# Mutating a minibinder against a Bifidobacterium DUF961 domain-containing protein

The binder covers a face of the DUF961 domain-containing protein from Bifidobacterium that is built from strands and bordered by loops. The strands present valine, proline, methionine and tryptophan among small polar residues, while the loops carry several arginines and some acidic side chains.

Target sequence: MRRIPVDPARLGEPRFVQSETRTDNEGKTVLRDGVPVQRVSVLVKPADERPEVLEVSVPHTEPFKFNDNEKLRFDNLRAMPWNTEGRSGVSYSADDVRPANNPGGPVKL

The starting design is a helical minibinder of 79 residues that lays its first helix across this face.

Starting sequence: SPKEEKEFLFDLGIVLDDYIRDVKGLKVSIDFPDAILEEFFASKGVTTAAEAYENVTFDELVKFASDYVDAYLAALANQ

Co-folded model of the target and the binder:
């Protein structure tokens, strides 16, 4: 499986759409290493491309609460492309997500 | 490292959940316990995420996930 680091500058300023907790087929929260998984949906518009919605999975106790259409920044965003049986897709995950306009300390490598 | 292994297992679980949703048409994630994934990797002779990343193909993971999901759904149907 390939895991590809994503350059955030290439995403065209992702904007918040919604956050949902992943649940199993019984409606119970899915846990990875004891932590819920949040599906963070964002609208992206890379330069020279049509806008699209990405779903980024982020380990977090509660759904993220951002303003509608708020600009976001993901920490350690990565893409995992898959292609099998004539079907293809790309899964996205990140360590964290925060408002892009919230000044913080130095970015960790 | 333990952190890198947890990150790999997290990402793997996301890929498998998305694959199952998009290919098998399930509307919700099926929980893959980390212990089951670790057992699968051991059956392939790998013990670390780095070894699994290099030595287990996506097709092998997809087949394992598909078989696990089929067994899980069959068990639910027999309750």
């Amino acid at each position: 499986m390939r895991r590809i680091p994503v350059d955030p500058a290439r995403l065209g300023e992702p904007r918040f759409v919604q956050s949902e907790t992943r649940t199993d087929n019984e409606g119970k929260t899915v846990l990875r290493d004891g932590v819920p998984v949040q599906r963070v949906s964002v609208l992206v518009k890379p330069a020279d491309e049509r806008p699209e919605v990405l779903e980024v999975s982020v380990p977090h106790t509660e759904p993220f609460k951002f303003n509608d259409n708020e600009k976001l920044r993901f920490d350690n965003l990565r893409a995992m492309p898959w292609n099998t049986e004539g079907r293809s897709g790309v899964s996205y995950s990140a360590d964290d997500v925060r408002p892009a306009n919230n000044p913080g300390g130095p970015v960790k490598l | 490292s333990p952190k890198e292994e947890k990150e790999f297992l997290f990402d793997l679980g996301i890929v498998l959940d998305d694959y199952i949703r998009d290919v098998k048409g399930l509307k919700v994630s099926i929980d893959f316990p980390d212990a089951i994934l670790e057992e699968f990797f051991a059956s392939k002779g790998v013990t670390t995420a780095a070894e699994a990343y290099e030595n287990v193909t996506f097709d092998e993971l997809v087949k394992f996930a598909s078989d696990y999901v089929d067994a899980y759904l069959a068990a639910l149907a027999n309750q």

All structures and binding effects described here are computational predictions, with no experimental measurement behind them. Each variant is made from the running best and compared with it.

## G to F at position 13

Introduced into the binder, G to F at position 13 improves the predicted affinity. The glycine, in helix 1, only grazes the target's R32, whereas phenylalanine rests against both R32 and V30 of the target. The ring probably fills space that glycine leaves open. The mutation is carried forward.

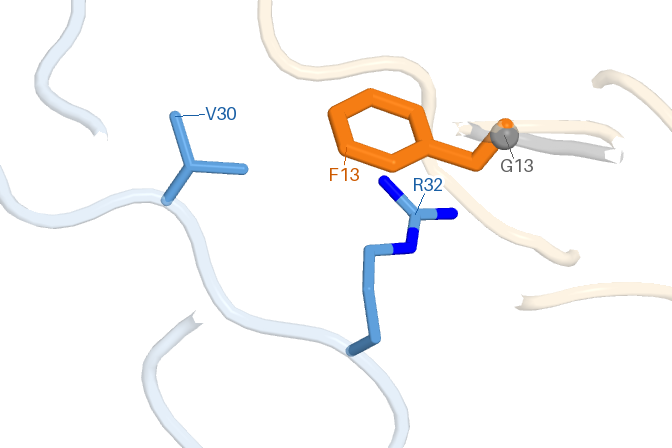
G to F at position 13, with the old residue in gray, the new side chain in orange and target V30 and R32 in blue. Each close-up shows one of several predicted models, with close polar atoms joined by dashes; some don't hold up in repeat predictions, and the text doesn't count them.

## Y to F at position 19 and A to K at position 71

Once Y to F at position 19 and A to K at position 71 are made, the modelled interaction is strengthened. In helix 1, either ring lies against target W82 and T84, and position 71, in helix 4, has no lasting contact before or after. The contacts do not explain the gain, and neither mutation can be credited alone. Both are kept.

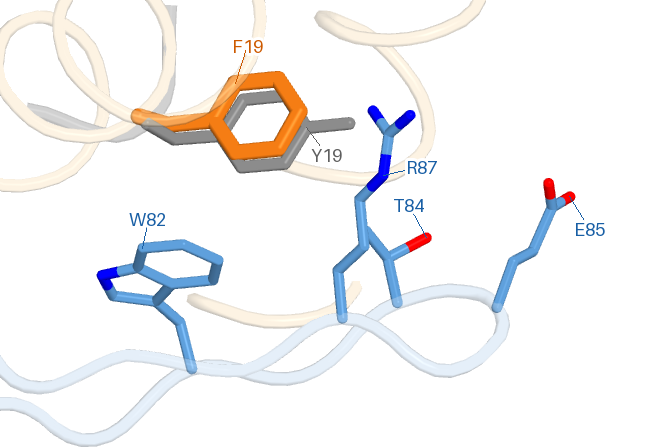
Y to F at position 19, with target W82, T84, E85 and R87.

## V to E at position 15

Adding V to E at position 15 to the binder should make binding much weaker. Both side chains reach from helix 1 to target M80 and W82, but glutamate brings a charge to this hydrophobic patch, where shedding its water is likely to be costly. Binder D11 also loses its packing against target R78. Valine stays.

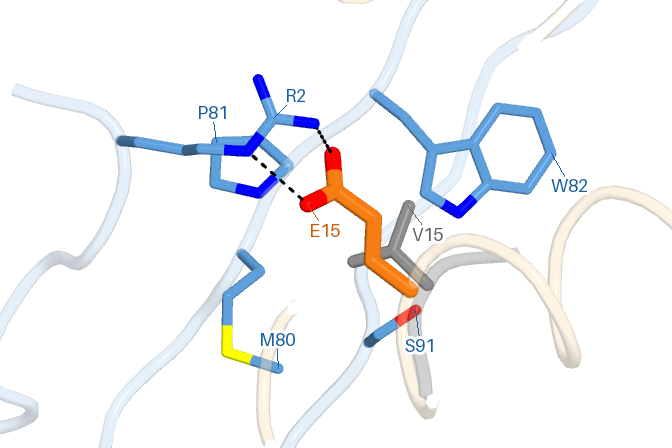
V to E at position 15, with target residues including M80 and W82.

## D to A at position 59

The predicted outcome of D to A at position 59 is a loss of binding. The aspartate, in helix 4, sits against target N83 and hydrogen-bonds to its backbone. Alanine merely brushes target T84, and its methyl group cannot replace that bond, which may account for the loss. The mutation is dropped.

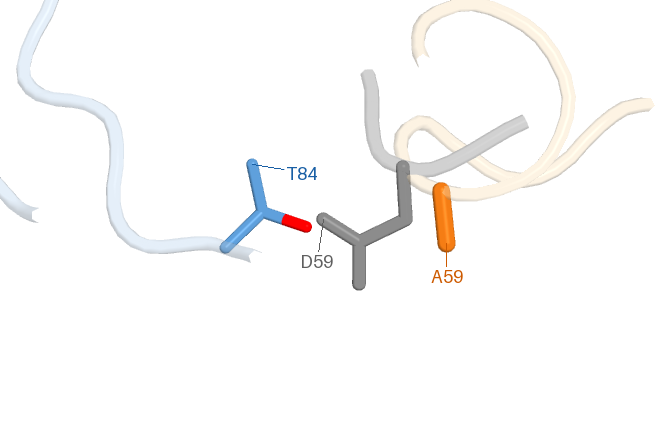
D to A at position 59 near target T84, with the old binder laid onto the new pose.

## E to Q at position 7

For predicted binding, E to Q at position 7 is harmful. This helix 1 glutamate forms a salt bridge with target R3 and a hydrogen bond with target N76, but lies near the like charge of target D95. Glutamine instead hydrogen-bonds to the target's R3 and D95 and leans on its R78. These contacts apparently fail to repay what is given up, and the variant is set aside.

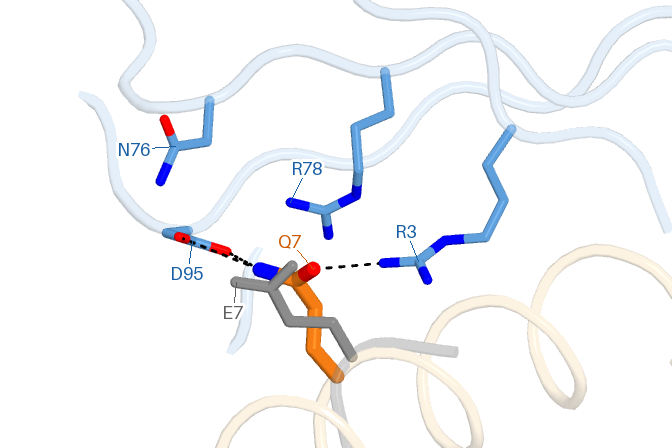
E to Q at position 7, with target R3, N76, R78 and D95.

## K to N at position 3 and E to Y at position 4

Taken together, K to N at position 3 and E to Y at position 4 appear to disfavor binding in the model. At the start of helix 1, position 3 loses a faint contact with target D95, while position 4 still only skims target R3. Removing charges that complement those residues may matter, but such light contacts explain little. Neither mutation is kept.

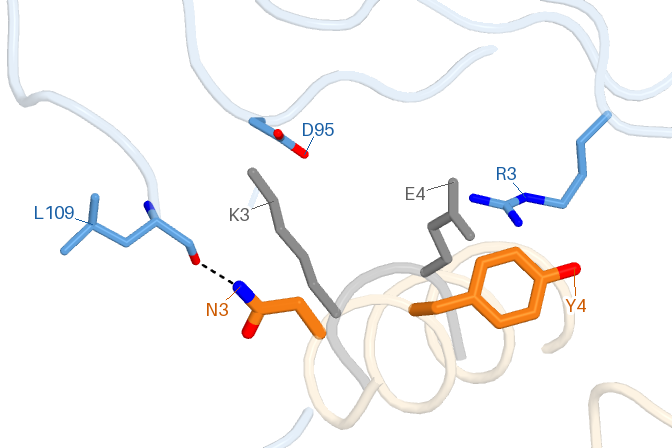
K to N at position 3 and E to Y at position 4, with target R3, D95 and L109.

## F to Y at position 10

Introduced into the binder, F to Y at position 10 compromises the computed affinity. The phenylalanine of helix 1 nestles among target R32, V37, S57, P59 and S93. Tyrosine keeps these neighbors except for S57, suggesting that the added hydroxyl seats the ring less well. Phenylalanine is retained.

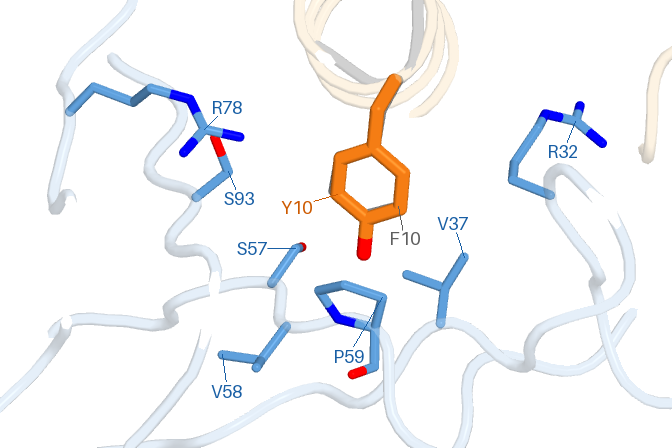
F to Y at position 10, with target residues including R32, V37, S57, P59 and S93.

## I to T at position 30

Once I to T at position 30 is made, the predicted interaction is strengthened. Isoleucine, in the loop after helix 1, hardly reaches target N25. Threonine fits against target D24 and V30, and its backbone hydrogen-bonds to that aspartate. Binder V28 also gains a backbone-to-backbone hydrogen bond with target N25, and binder R21 bonds to the backbone of target T23. The smaller, more polar residue seems to let the loops draw together, and it is carried forward.

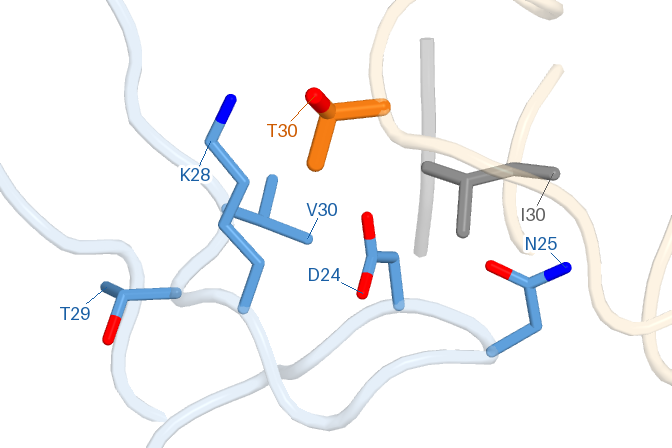
I to T at position 30, with target D24, N25, K28, T29 and V30.

## K to R at position 6

Adding K to R at position 6 is expected to make binding no different. The helix 1 lysine has only a glancing contact with target D33, and arginine finds no stable partner, so little seems to be at stake. The running best is unchanged.

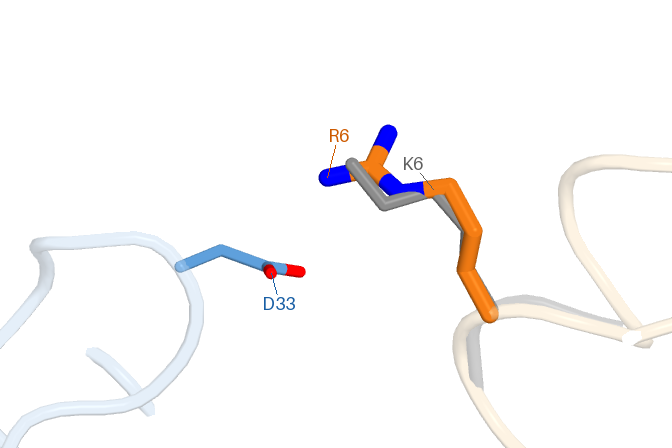
K to R at position 6, with target D33.

## L to I at position 37

The computed outcome of L to I at position 37 is no real change in binding. Leucine, in helix 2, just reaches target R32, while its equally hydrophobic isomer makes no persistent contact. That marginal touch appears dispensable. Leucine stays.

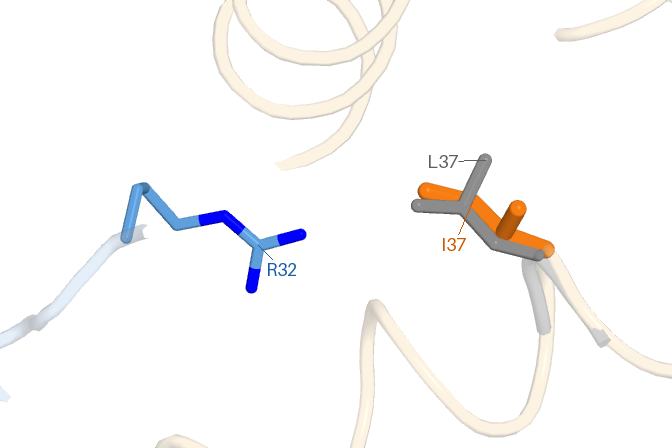
L to I at position 37, with target R32.

## K to N at position 27

For modelled binding, K to N at position 27 is inconsequential. The loop lysine lies along target D24 and N25. Asparagine leaves the former but stays against the latter and hydrogen-bonds to its backbone, plausibly an even trade. The mutation is not adopted.

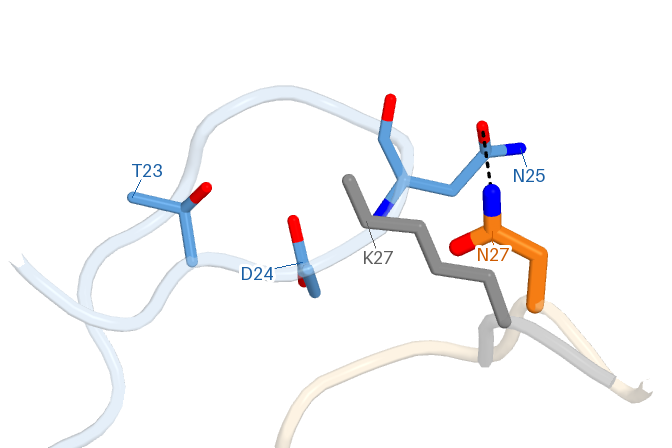
K to N at position 27, with target T23, D24 and N25.

## K to G at position 27 and S to H at position 66

Taken as a pair, K to G at position 27 and S to H at position 66 are predicted to disfavor binding strongly. Glycine gives up the contacts with target D24 and N25, and binder V28 loses its backbone bond to target N25. In helix 4, histidine hydrogen-bonds to target E85, which serine only grazed. A loosened binder loop is a possible cause, although the effects cannot be separated. Both mutations are discarded.

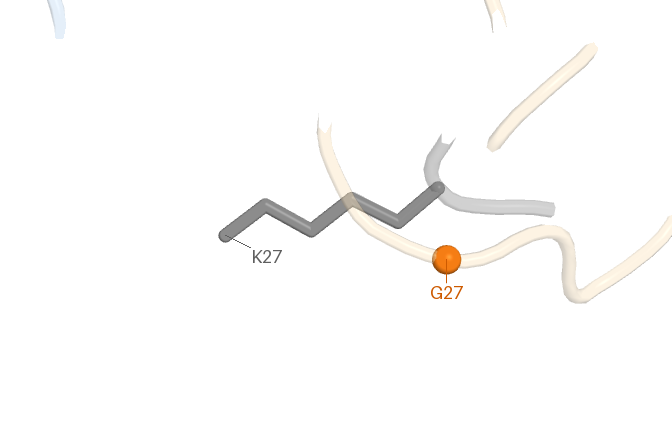
K to G at position 27, with the old binder laid onto the new pose and no target residue close enough to draw.

## E to V at position 7 and F to Y at position 19

Introduced together, E to V at position 7 and F to Y at position 19 improve the predicted affinity. Valine rests against target R78, giving up glutamate's bonds to target R3 and N76 but also its repulsion from target D95. The restored tyrosine touches target W82 and no longer T84. Since glutamine also removed the charge and fared worse, any benefit from valine may lie in its compact, nonpolar shape, though neither mutation is tested alone. Both are carried forward.

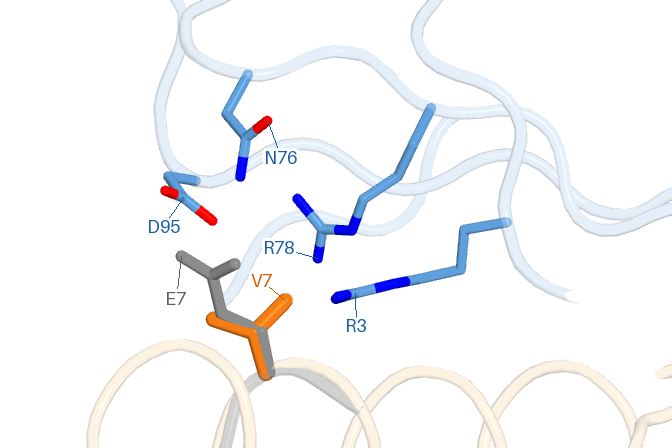
E to V at position 7, with target R3, N76, R78 and D95.

## L to F at position 37

Once L to F at position 37 is made, the modelled interaction is severely undermined. Either residue scarcely meets target R32. Elsewhere, despite some new packing, binder V7 leaves target R78, and binder V28 and T30 lose their backbone bonds to target N25 and D24. The bulky ring may act indirectly by shifting how the binder sits. Leucine is retained.

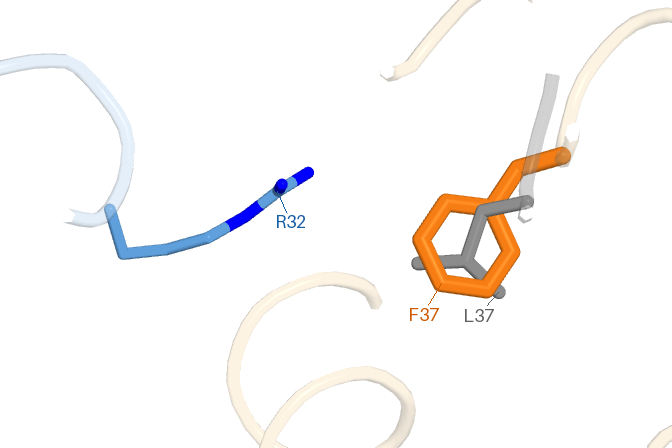
L to F at position 37 near target R32, with the old binder laid onto the new pose.

## F to I at position 13

Adding F to I at position 13 is expected to make binding weaker. Isoleucine keeps the contact with target R32 but misses target V30, and the salt bridge from binder D18 to target R22 disappears. The shorter, branched side chain probably lacks the reach of the ring, which stays in place.

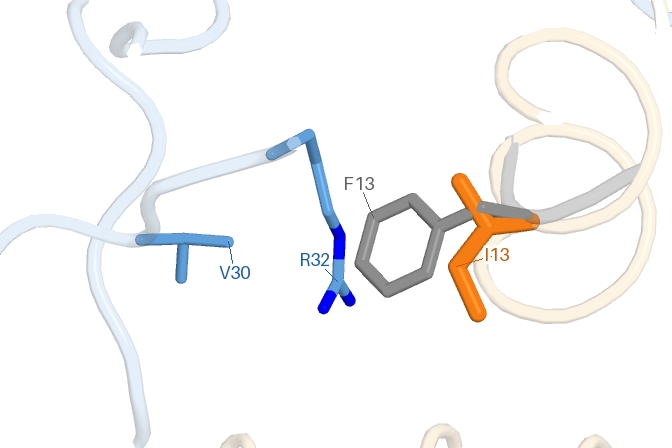
F to I at position 13, with target V30 and R32.

## K to L at position 63

The predicted outcome of K to L at position 63 is essentially unchanged binding. Leucine preserves the packing of this helix 4 position against target E85 but cannot form lysine's salt bridge, which therefore seems to contribute little. Lysine remains.

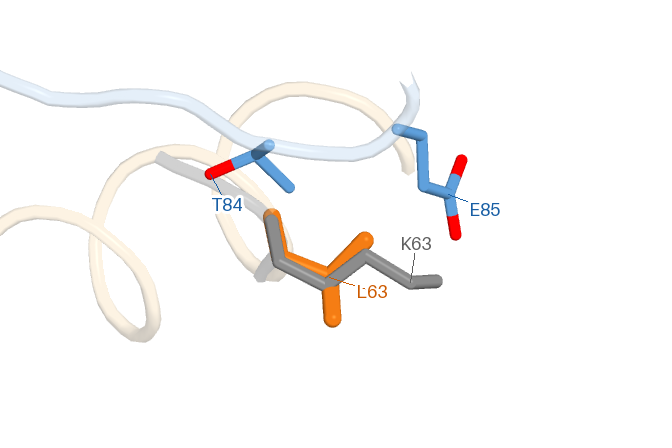
K to L at position 63, with target T84 and E85.

## K to D at position 6

For computed binding, K to D at position 6 makes little difference. In the running best the lysine has no lasting target contact, and aspartate has none either, consistent with a tolerated charge reversal. A new salt bridge between binder E4 and target R3 brings no clear net gain. The mutation is not kept.

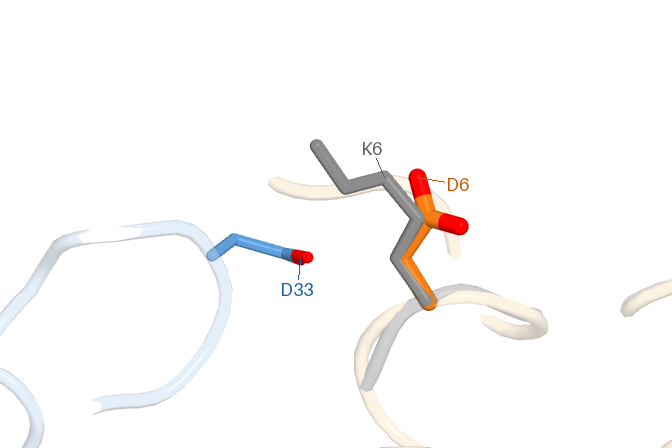
K to D at position 6, with target D33.

## D to N at position 34 and S to D at position 66

Taken together, D to N at position 34 and S to D at position 66 appear binding-neutral in the model. In helix 2, asparagine replaces a salt bridge to target R32 with a hydrogen bond, perhaps an adequate substitute. Position 66 makes no sustained contact with either side chain. The running best stands.

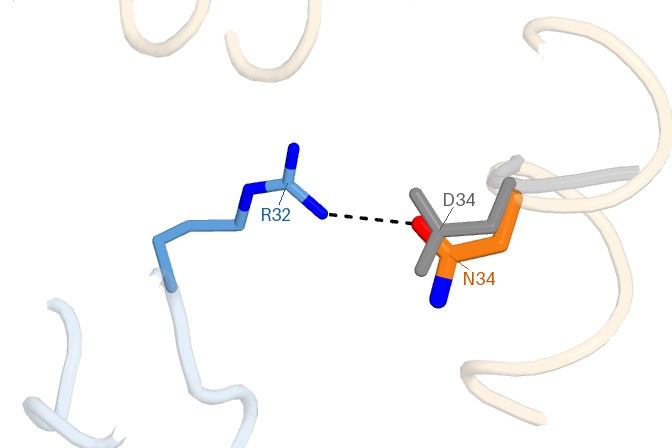
D to N at position 34, with target R32.

## S to E at position 66

Introduced into the binder, S to E at position 66 conserves the predicted affinity. Serine has no regular partner, and the longer glutamate only skims target T84 and R87. Binder K63 loses its salt bridge and packing with target E85, at no evident net cost. Serine stays.

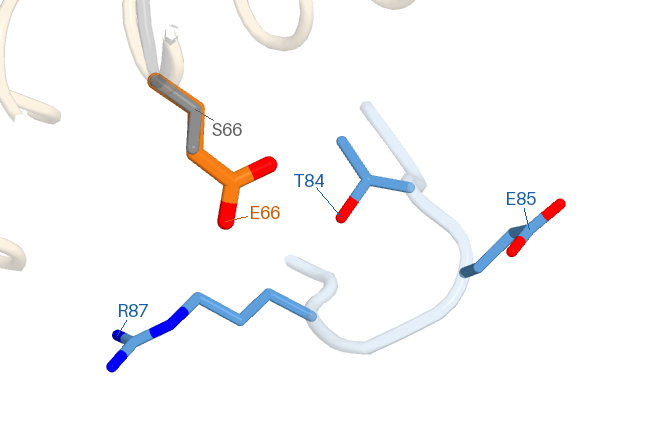
S to E at position 66, with target T84, E85 and R87.

## The resulting design

The overall best is the variant that introduces V at position 7 and restores Y at position 19. It differs from the start by E to V at position 7, G to F at position 13, I to T at position 30 and A to K at position 71. It is predicted to bind far better than the starting design, and its interface is modelled with confidence.

Final sequence: SPKEEKVFLFDLFIVLDDYIRDVKGLKVSTDFPDAILEEFFASKGVTTAAEAYENVTFDELVKFASDYVDKYLAALANQ

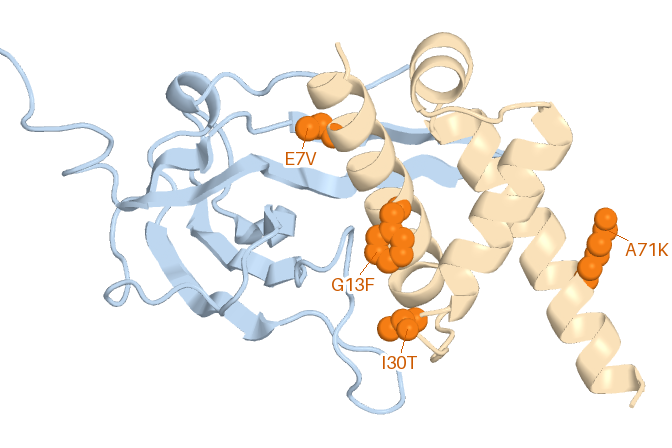
The whole final complex, with the target in pale blue, the binder in pale orange and the side chains that differ from the start as orange spheres.

## What this target wants from a binder

The predictions favor a hydrophobic face on helix 1. Phenylalanine suits position 10, among target V37, S57 and P59, and position 13, where it spans target V30 and R32. Binder I14 and V15 cover target M80, and an aromatic ring at position 19, either F or Y, meets target W82. Valine at position 7 appears suitable, though its support comes from a paired mutation.

Polar contacts surround this face. Binder D11 pairs with target R3 and R78, and binder D17 and D18 with target R22, although these positions are untested. The models favor threonine at position 30, with the binder loop's backbone bonded to target D24 and N25, and aspartate at position 59 to engage the backbone of target N83. Binder positions 6, 34 and 63, and acidic residues at 66, show tolerance without gain.

The predictions argue against a negative charge at position 15, a bulky ring at 37, tyrosine at 10, isoleucine at 13, glutamine at 7 and alanine at 59. They also disfavor asparagine at 3 combined with tyrosine at 4 and, more strongly, glycine at 27 combined with histidine at 66.